# Antibody side chains against dihydroneopterin aldolase

The target is dihydroneopterin aldolase from Gallionellaceae.

Target sequence: MPHVQRHEGIKLFAIIGVYEWEREAVRPLVFDVQLASERPLDLDRVEVAGRLSDWLIPCRYRLLEAQAEYLAQCMFRHWACSRVVLGIEKPGALGELARVGIRIARTR

Starting antibody Fv: VH: QVQLVQSGAEVKKPGASVKVSCKAFGYTFTKYIIHWVRQAPGQGLEWVGWIKPEKGITNYAQKFQGRVTMTRDTSISTAYMELSRLRSDDTAVYYCARFDSTALRIDIWGQGTMVTVSS VL: DIQMTQSPSSVSASVGDRVTIACRASESIEFGVNWYQQRPGKAPQLLIYAASKLQSGVPSRFSGSGSGTDFTLTINSLQPEDFATYYCQQSNSNFVTFGGGTKLEIK

Here is the predicted structure of the unmutated complex.
């Protein structure tokens, strides 16, 4: 059975969005990360958050999907994982009525 | 030993530019983000921005957007911060600092560079 | 934006005293705050990271605690070299935000 690590609800603050007013302020982003591996990965939540922060590219346009693809590739390059499930959400982007986000799953 | 060594003090007129250097020793320069932080006399610490040395990707505090440029030369393990259109309220000590992303901390600071802007 | 509010802005204490400095974040900080000491005329130095972890080489009289929005730095048995300004810094963002600082004066 593969080993799975889950690091859900990681909150980072970044400038991201397609509209000028979105780029005028730091916004929260919430990340859900699942990593599957043949051998146990001993990753703590701080290291996962720190690496996400390192890899996150400041963006000016519709970049959640591009960010997710790029981050998944960074995870494959950096950690010995075979599968990544990555969620990125922009809480409050359309008010409290909707959550804007993306979720991808990739296998090495 | 791990350290960051900055260029010497500068005195500038309003409207001029200043470029501060920060040379890294004792570690792999491209593996760590370099932050720039300033401190006006008698005041607190103010974040200016960061640079990721490997590819030169930068992020600036909104206050400095359009006036600050951060660069690096990986062949000499040196980061630079250039601030243009200087005003008297840019008078400060400017620090470079190494960020360890695996622990979300700034662990090494340069000694600081005093920049004085006066007419 | 994340604001970091420190209190008090200054404090006077005697050698041997216990001093507590507070830091409040405008939003919850999952990974805690970092604490820095800045002696007069010197660069800041890291004391505490992730709210409570002691940086290598820092004396054990320094400790940190807290979670969410409220964090504290405690100095037990104050020494003369602890005369400095202390800053908290939020660590849950790719932007760096410092508290306004707390100046510790020794009586």
């Amino acid at each position: 059975m593969p080993h799975v690590q889950r690091h859900e609800g990681i909150k980072l603050f970044a400038i991201i969005g397609v509209y000028e007013w979105e780029r005028e302020a730091v916004r929260p982003l919430v990340f859900d990360v699942q990593l599957a591996s043949e051998r146990p990965l001993d990753l703590d939540r701080v290291e996962v958050a720190g690496r996400l922060s390192d890899w996150l590219i400041p963006c000016r346009y519709r970049l959640l999907e591009a960010q997710a693809e790029y981050l998944a590739q960074c995870m494959f390059r950096h950690w010995a994982c075979s599968r990544v499930v990555l969620g990125i959400e922009k809480p409050g982007a359309l008010g409290e009525l909707a959550r804007v986000g993306i979720r991808i799953a990739r296998t090495r | 030993q791990v350290q960051l060594v900055q260029s010497g003090a500068e005195v500038k007129k309003p409207g001029a530019s200043v470029k501060v250097s920060c040379k890294a020793f004792g570690y792999t320069f491209t593996k760590y983000i370099i932050h720039w932080v300033r401190q006006a006399p008698g005041q607190g610490l103010e974040w200016v921005g960061w640079i990721k040395p490997e590819k030169g990707i930068t992020n600036y505090a909104q206050k400095f957007q359009g006036r600050v440029t951060m660069t690096r030369d990986t062949s000499i393990s040196t980061a630079y911060m250039e601030l243009s259109r200087l005003r008297s309220d840019d008078t400060a000590v400017y620090y470079c600092a190494r960020f360890d992303s695996t622990a979300l901390r700034i662990d090494i600071w340069g000694q600081g560079t005093m920049v004085t802007v006066s007419s | 934006d994340i604001q970091m509010t420190q209190s008090p802005s200054s404090v006077s204490a005697s050698v041997g005293d216990r001093v507590t400095i507070a830091c409040r974040a405008s939003e919850s900080i999952e990974f805690g705050v970092n604490w820095y000491q800045q002696r007069p005329g010197k660069a800041p130095q890291l004391l505490i990271y992730a709210a409570s972890k002691l940086q290598s080489g820092v004396p054990s009289r320094f400790s940190g605690s807290g979670s969410g929005t409220d964090f504290t730095l405690t100095i037990n048995s104050l020494q003369p070299e602890d005369f400095a300004t202390y800053y908290c810094q939020q660590s849950n963002s790719n932007f760096v935000t410092f508290g306004g600082g707390t100046k510790l004066e020794i009586k």

All structures and outcomes here are predicted by a model, and none is measured in an assay.

## CDR-L2 and CDR-H3 along the target helix

In CDR-L2, L:Lys53 makes no steady contact with the target. What does L:Lys53→Arg do? (H: and L: mark the antibody's heavy and light chains, target residues have no prefix, and each chain is numbered sequentially.)

The replacement is expected to help. L:Arg53 forms a salt bridge with Asp44 and rests against Val46 in the adjoining helix. Since both side chains are positive, the gain probably comes from arginine's longer reach and broad, flat charged group. This design becomes the baseline, the best so far, on which the next is built and against which it is judged.

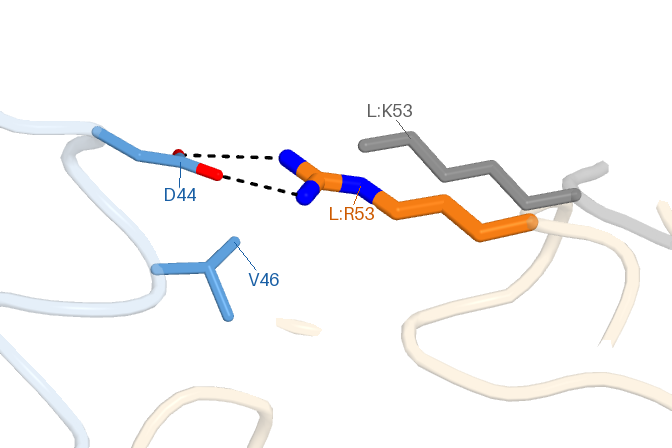
L:Lys53→Arg beside Asp44 and Val46, with the old side chain in gray, the new one in orange and target residues in blue. Each close-up shows one of several predicted models, with close polar atoms joined by dashes; some don't hold up in repeat predictions, and the text doesn't count them.

H:Thr102, in CDR-H3, lies against Glu47 of the helix. How does H:Thr102→Ala fare?

It is predicted to be beneficial and joins L:Arg53 in the baseline. The backbone of H:Ala102 hydrogen-bonds to that of Glu47, although L:Phe95 loses its contact with Ile15. A smaller side chain may let the two main chains draw closer.

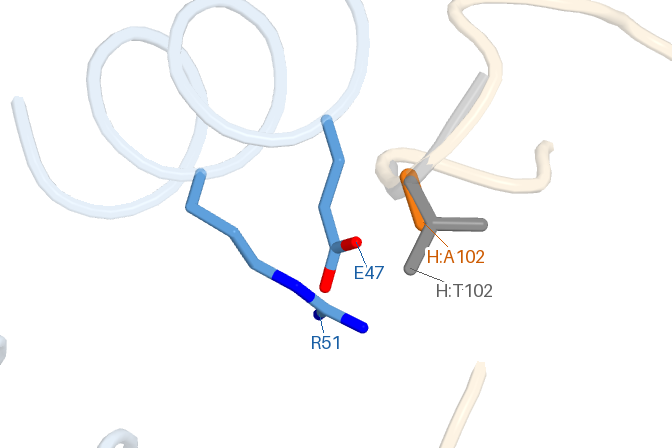
H:Thr102→Ala, shown with Glu47 and Arg51.

L:Ala50 in CDR-L2 only grazes Val46. What follows from L:Ala50→Leu?

This design is less likely to bind, by the model, so alanine stays. Leucine does pack against Val46, and contacts appear elsewhere with Gly50, Ile15 and the Lys11 backbone. However, L:Arg53 loses both Asp44 and Val46. Leucine seems to displace the arginine, at a cost the new contacts do not repay.

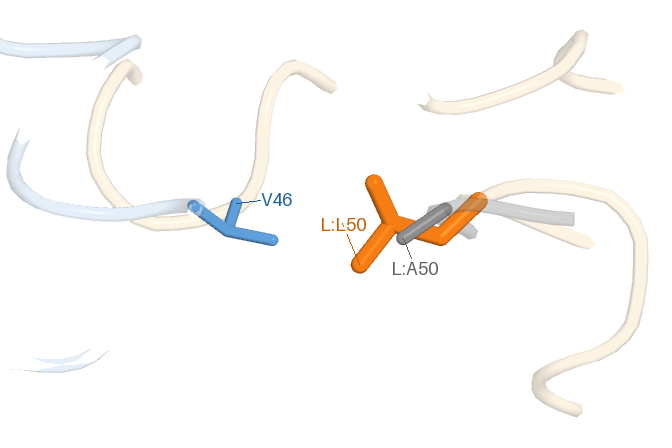
L:Ala50→Leu, shown with Val46.

Back in CDR-H3, H:Ala102 meets Glu47 backbone to backbone. What is the effect of H:Ala102→Met?

The prediction is strongly deleterious, and the baseline is unchanged. Methionine lies against Glu47 and Arg51, but the backbone hydrogen bond is gone, as are those from H:Lys52 to the Asp54 backbone and from the L:Ser93 backbone to Ser53. With threonine and methionine both trailing alanine, close approach appears to matter more here than side-chain packing.

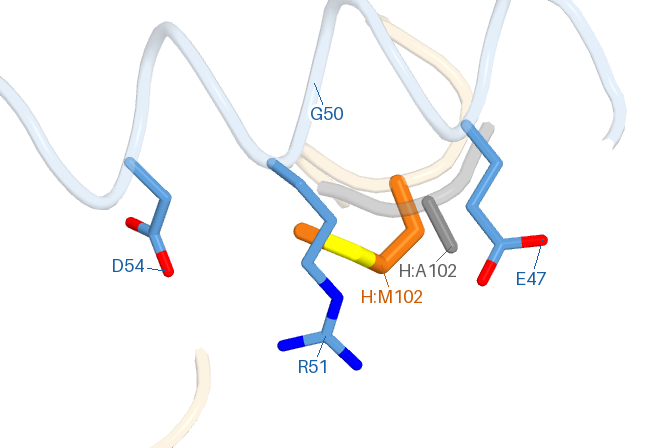
H:Ala102→Met among Glu47, Gly50, Arg51 and Asp54.

## CDR-L1 and the loops around Arg45 and Val46

L:Ile29, in CDR-L1, makes only glancing contact with Phe13 on a target strand. How does the model treat L:Ile29→Val?

It expects the replacement to hurt, and isoleucine is kept. Valine has no steady target contact, and the hydrogen bond between the L:Ser93 backbone and Ser53 disappears. So faint an original contact explains little; isoleucine may instead support the shape of the light-chain loops.

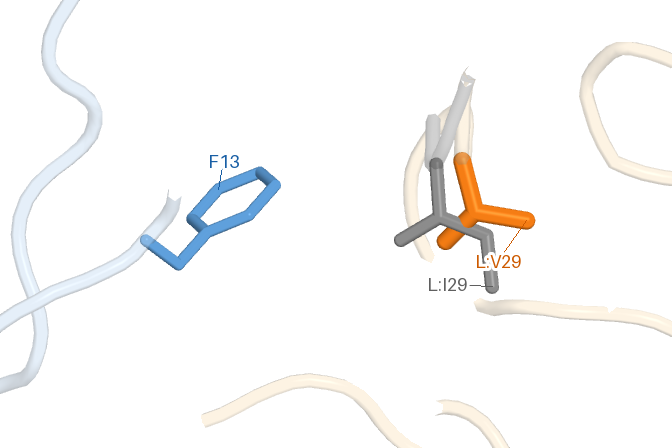
L:Ile29→Val, shown with Phe13.

H:Leu104 of CDR-H3 covers Val46 and Gly50, a helical turn apart. What happens with H:Leu104→Thr?

The design is far less likely to bind, by the model, and is set aside. Threonine scarcely reaches either residue. L:Phe31 gains Gly50 but loses Arg45, while L:Ile2 leaves Phe13 and L:Asn94 leaves Ala14. Glycine leaves a shallow hollow on a helix, which leucine probably fills better than a shorter, more polar residue can.

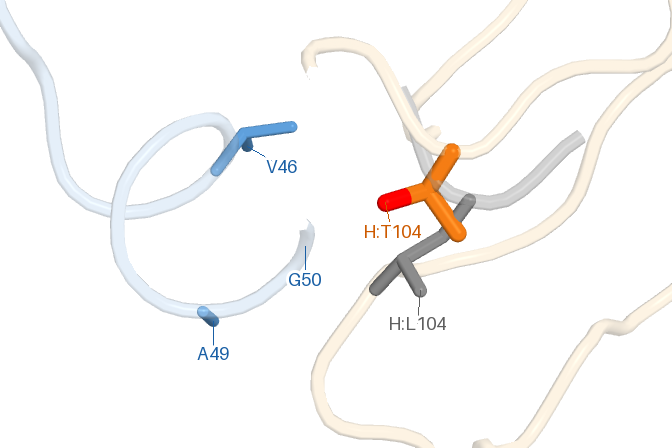
H:Leu104→Thr facing Val46, Ala49 and Gly50.

With the same leucine on Val46 and Gly50, what does the aromatic replacement H:Leu104→Tyr bring?

It is predicted to be severely damaging, so leucine remains. The model cannot place this antibody on the target with confidence, leaving no new contacts to interpret. One possibility is that the rigid ring is too large for the space beside the helix.

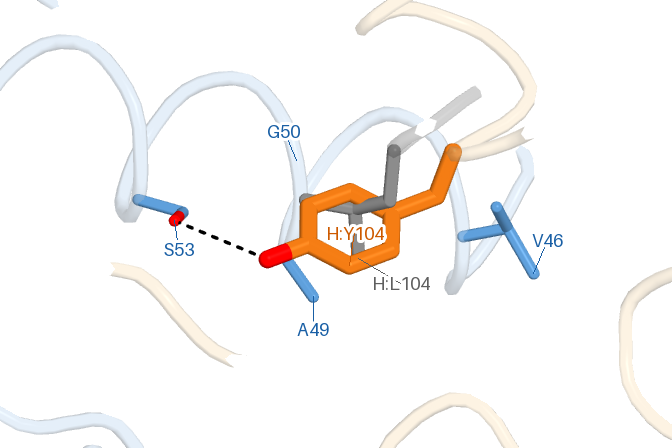
H:Leu104→Tyr, shown with Val46, Ala49, Gly50 and Ser53.

In CDR-L2, L:Arg53 pairs with Asp44 and leans on Val46. How does L:Arg53→His compare?

Histidine is expected to hurt greatly and is not adopted. No reliable arrangement of the complex emerges. Histidine is shorter than arginine and mostly uncharged at neutral pH, so it plausibly cannot sustain the salt bridge.

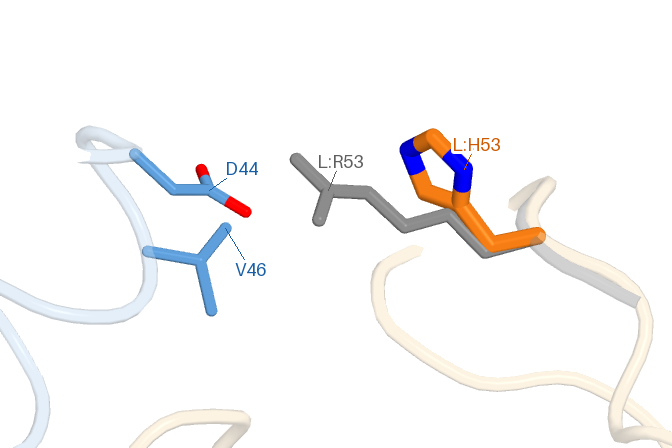
L:Arg53→His, laid onto the baseline's pose beside Asp44 and Val46.

The ring of L:Phe31 in CDR-L1 sits between Ile10 on the strand and Arg45, Val46 and Ala49 on the helix. What comes of L:Phe31→Met?

The replacement is predicted to be highly deleterious, and phenylalanine stays. Methionine holds the helix contacts but loses Ile10, and a new salt bridge between L:Glu27 and Lys11 does not compensate. A broad, rigid ring seems to span strand and helix in a way that a flexible hydrophobic chain does not.

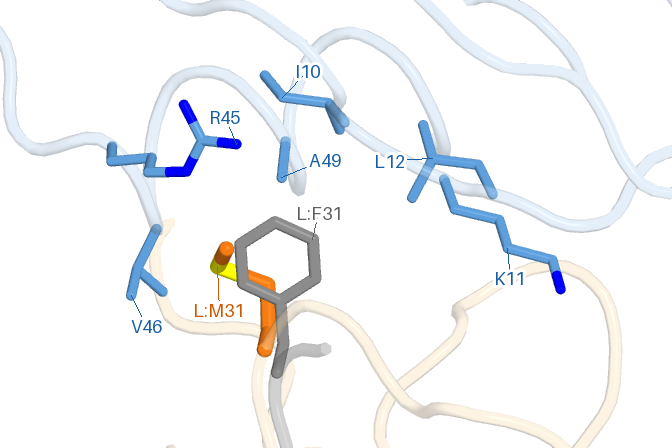
L:Phe31→Met among Ile10, Lys11, Leu12, Arg45, Val46 and Ala49.

L:Arg53 has a charged partner in Asp44 and a hydrophobic one in Val46. Where does L:Arg53→Leu leave the design?

By the model, it is much less likely to bind, and the baseline stands. Its position on the target is too uncertain for contacts to be read. Leucine could suit Val46 but offers nothing to Asp44, which suggests that hydrophobic contact alone is insufficient here.

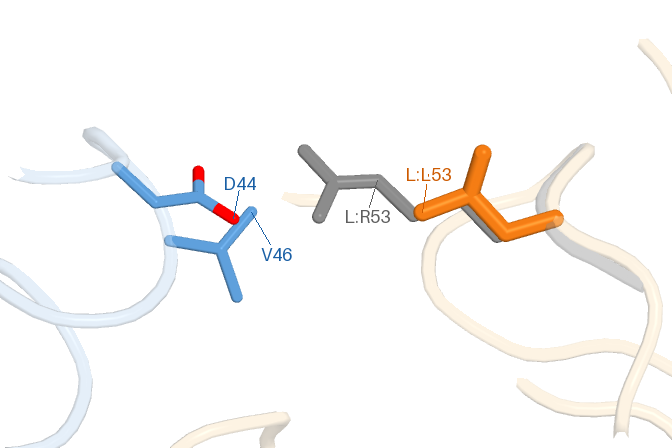
L:Arg53→Leu, superimposed on the baseline's pose with Asp44 and Val46.

L:Glu30, in CDR-L1, forms a salt bridge with Arg45. What is predicted for L:Glu30→Tyr?

The model finds it very damaging, so glutamate is retained. It gives no dependable structure for the complex, and the cause can only be inferred. Tyrosine can stack against arginine, but it lacks the negative charge that Arg45 probably favors.

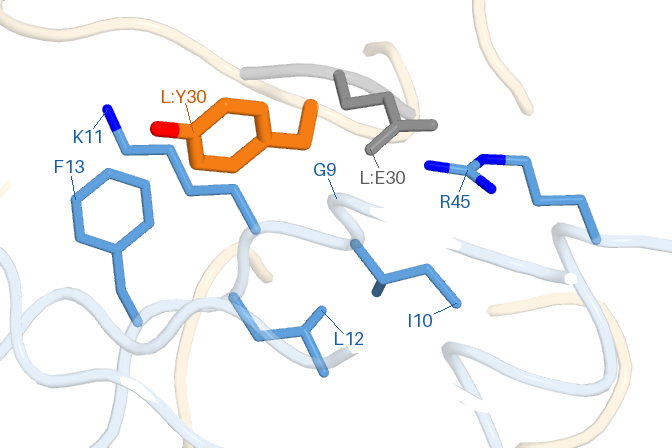
L:Glu30→Tyr, laid onto the baseline's pose with Arg45 and the strand from Gly9 to Phe13.

Next door, L:Phe31 nestles among Ile10, Arg45, Val46 and Ala49. How does L:Phe31→Glu turn out?

It is expected to hurt badly and is not carried forward. The model settles on no trustworthy placement. Although Arg45 is nearby, the rest of this patch is hydrophobic, so glutamate would likely bury a charge while giving up the ring's packing.

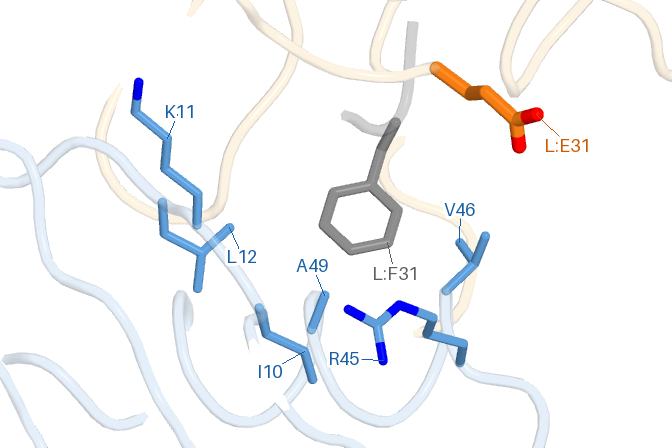
L:Phe31→Glu, overlaid on the baseline's pose among Ile10, Lys11, Leu12, Arg45, Val46 and Ala49.

## CDR-L3 on the strands, and the neighboring helix contacts

In CDR-L3, L:Asn94 rests on Ala14. What does L:Asn94→Pro do?

It is predicted to be strongly advantageous and enters the baseline alongside L:Arg53 and H:Ala102. Proline keeps Ala14 and also reaches Ile15 and Val26. L:Phe95 regains Ile15, and both H:Lys52 and H:Ile57 now pack against the target's Ile57. The nonpolar ring probably suits this hydrophobic strand surface better than an amide, and it may also hold the loop in a favorable shape.

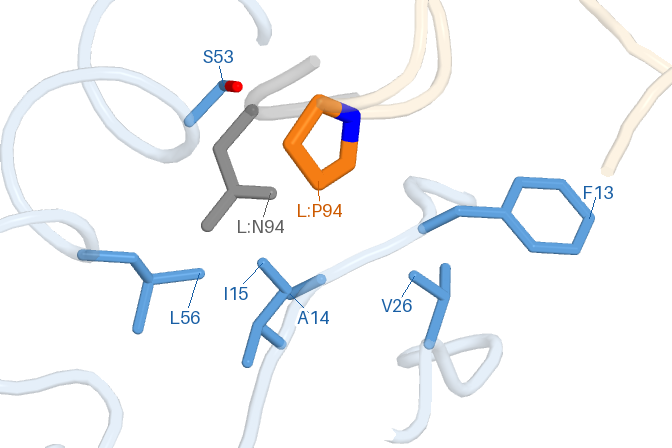
L:Asn94→Pro among Phe13, Ala14, Ile15, Val26, Ser53 and Leu56.

The adjacent L:Ser93 lightly brushes Phe13 and Val26. What is the result of L:Ser93→Val?

The design is far less likely to bind, by the model, and serine stays. Valine merely skims Phe13. L:Pro94 gains contact with Phe13 and L:Glu30 bonds to the Lys11 backbone, but L:Asn92 loses its backbone hydrogen bond with Phe13, L:Glu27 leaves that residue, and L:Ala50 leaves Val46. The branched side chain may shift the loop against the strand.

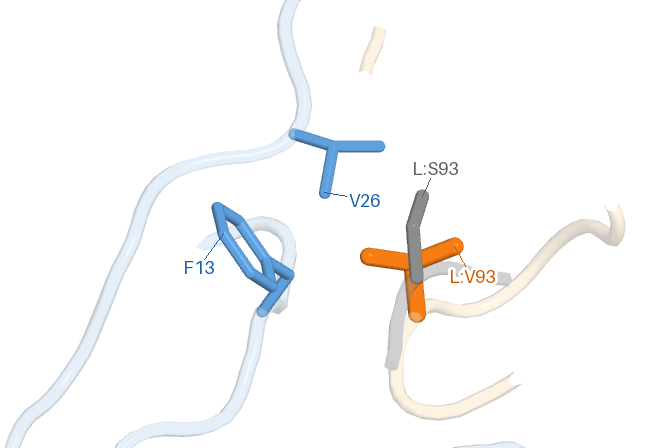
L:Ser93→Val beside Phe13 and Val26.

In the current baseline, H:Leu104 of CDR-H3 lies against Gly50. How does H:Leu104→Ser perform?

It is predicted to be deleterious, and leucine is kept. Serine hardly meets Gly50, H:Lys52 loses the target's Ile57, and L:Pro94 loses Ile15. Like threonine, serine probably leaves the hollow underfilled. Its penalty is milder, but the baselines differ, so the two cannot be ranked directly.

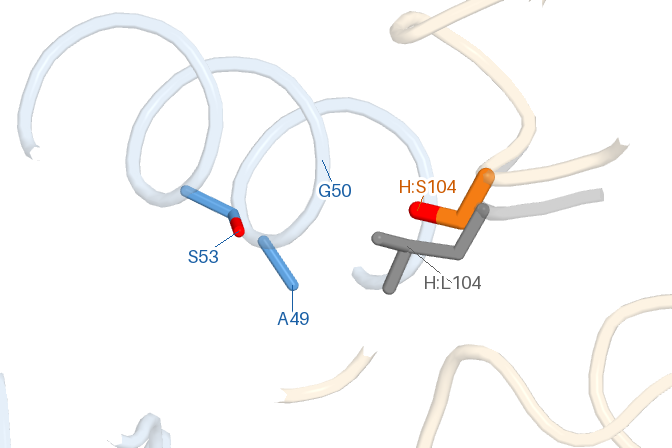
H:Leu104→Ser facing Ala49, Gly50 and Ser53.

L:Arg53 in CDR-L2 still bridges to Asp44 and touches Val46. What about L:Arg53→Gln?

Glutamine is expected to hurt severely, leaving arginine in place. The predicted complex is too uncertain to describe. Glutamine can donate hydrogen bonds but is neutral and shorter. Taken with lysine, histidine and leucine, it suggests that this position needs both arginine's charge and its shape.

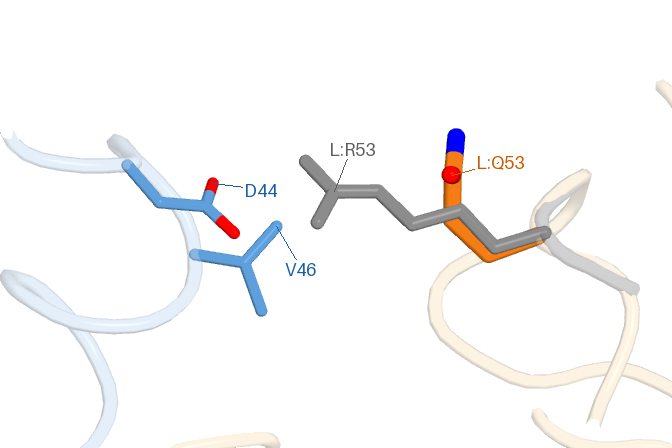
L:Arg53→Gln, laid onto the baseline's pose near Asp44 and Val46.

In CDR-L3, where L:Ser93 just reaches Phe13 and Val26, what follows from L:Ser93→Tyr?

The replacement is predicted to be highly damaging and is dropped. For all its size, tyrosine makes only marginal contact with Phe13. H:Leu104 gains Val46 and L:Glu30 bonds to the Lys11 backbone, but L:Ile2 and L:Glu27 come away from Phe13, and L:Ala50 from Val46. The added bulk seems to unseat neighboring light-chain contacts.

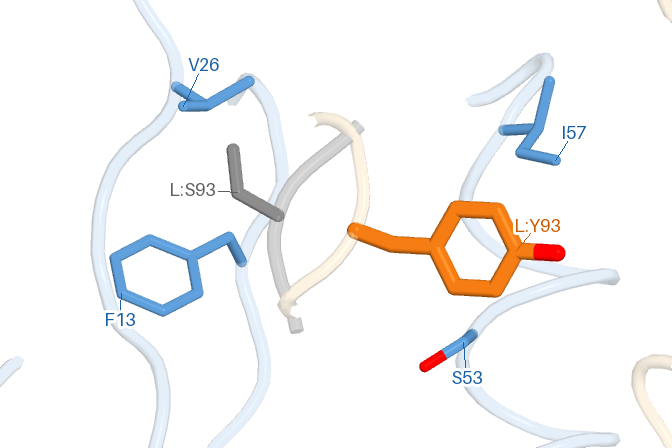
L:Ser93→Tyr, shown with Phe13, Val26, Ser53 and Ile57 of the target.

L:Ser93→Thr adds a methyl group to the same serine at the edge of Phe13 and Val26. How does this design compare?

It is less likely to bind, by the model, though the drop is smaller than with valine or tyrosine, and serine remains. Threonine packs against Phe13 and Val26, but L:Pro94 loses Ala14 and Ile15, and H:Lys52 loses the target's Ile57. Keeping a hydroxyl near the backbone may soften the penalty, yet even a little extra bulk appears to cost the proline its fit.

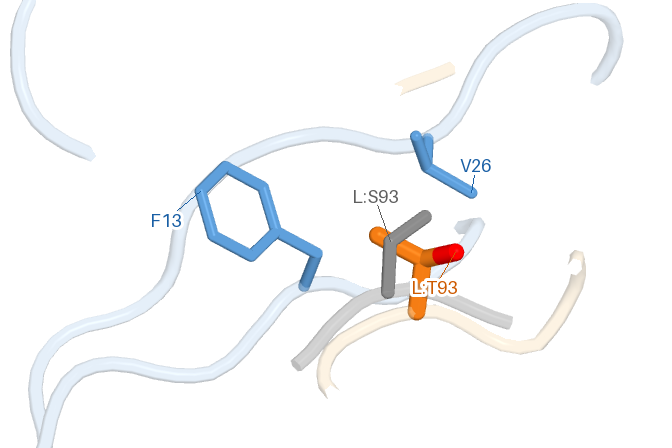
L:Ser93→Thr beside Phe13 and Val26.

## The whole interface

The best design combines L:Lys53→Arg, H:Thr102→Ala and L:Asn94→Pro. By the model, it is far more likely to bind than the starting antibody, and its interface is predicted with confidence.

Final antibody Fv: VH: QVQLVQSGAEVKKPGASVKVSCKAFGYTFTKYIIHWVRQAPGQGLEWVGWIKPEKGITNYAQKFQGRVTMTRDTSISTAYMELSRLRSDDTAVYYCARFDSAALRIDIWGQGTMVTVSS VL: DIQMTQSPSSVSASVGDRVTIACRASESIEFGVNWYQQRPGKAPQLLIYAASRLQSGVPSRFSGSGSGTDFTLTINSLQPEDFATYYCQQSNSPFVTFGGGTKLEIK

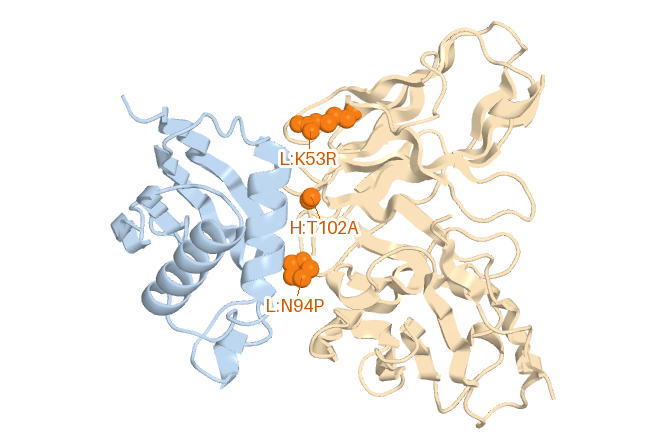
The final complex, with the target in pale blue, the antibody in pale orange and the side chains that differ from the start as orange spheres.

At the start of the target helix, the predictions favor complementary charges: arginine at L:53 for Asp44 and glutamate at L:30 for Arg45. They favor phenylalanine at L:31 to span Ile10 and the helix, a medium-sized hydrophobic leucine at H:104 over Gly50, and a small alanine at H:102. Farther along, H:Lys52 and H:Ser101 bond to Asp54, while H:Trp50 and H:Ile57 cover the target's Ile57, although no replacement tests these positions.

On the strands, the predictions favor proline at L:94 against Ala14, Ile15 and Val26, flanked by L:Phe95 and a small serine at L:93, with isoleucine kept at L:29. They argue against removing either charge at L:30 or L:53, giving up the ring at L:31, putting a small polar residue or a bulky ring at H:104, and enlarging L:50, L:93 or H:102, where added bulk comes with lost contacts elsewhere.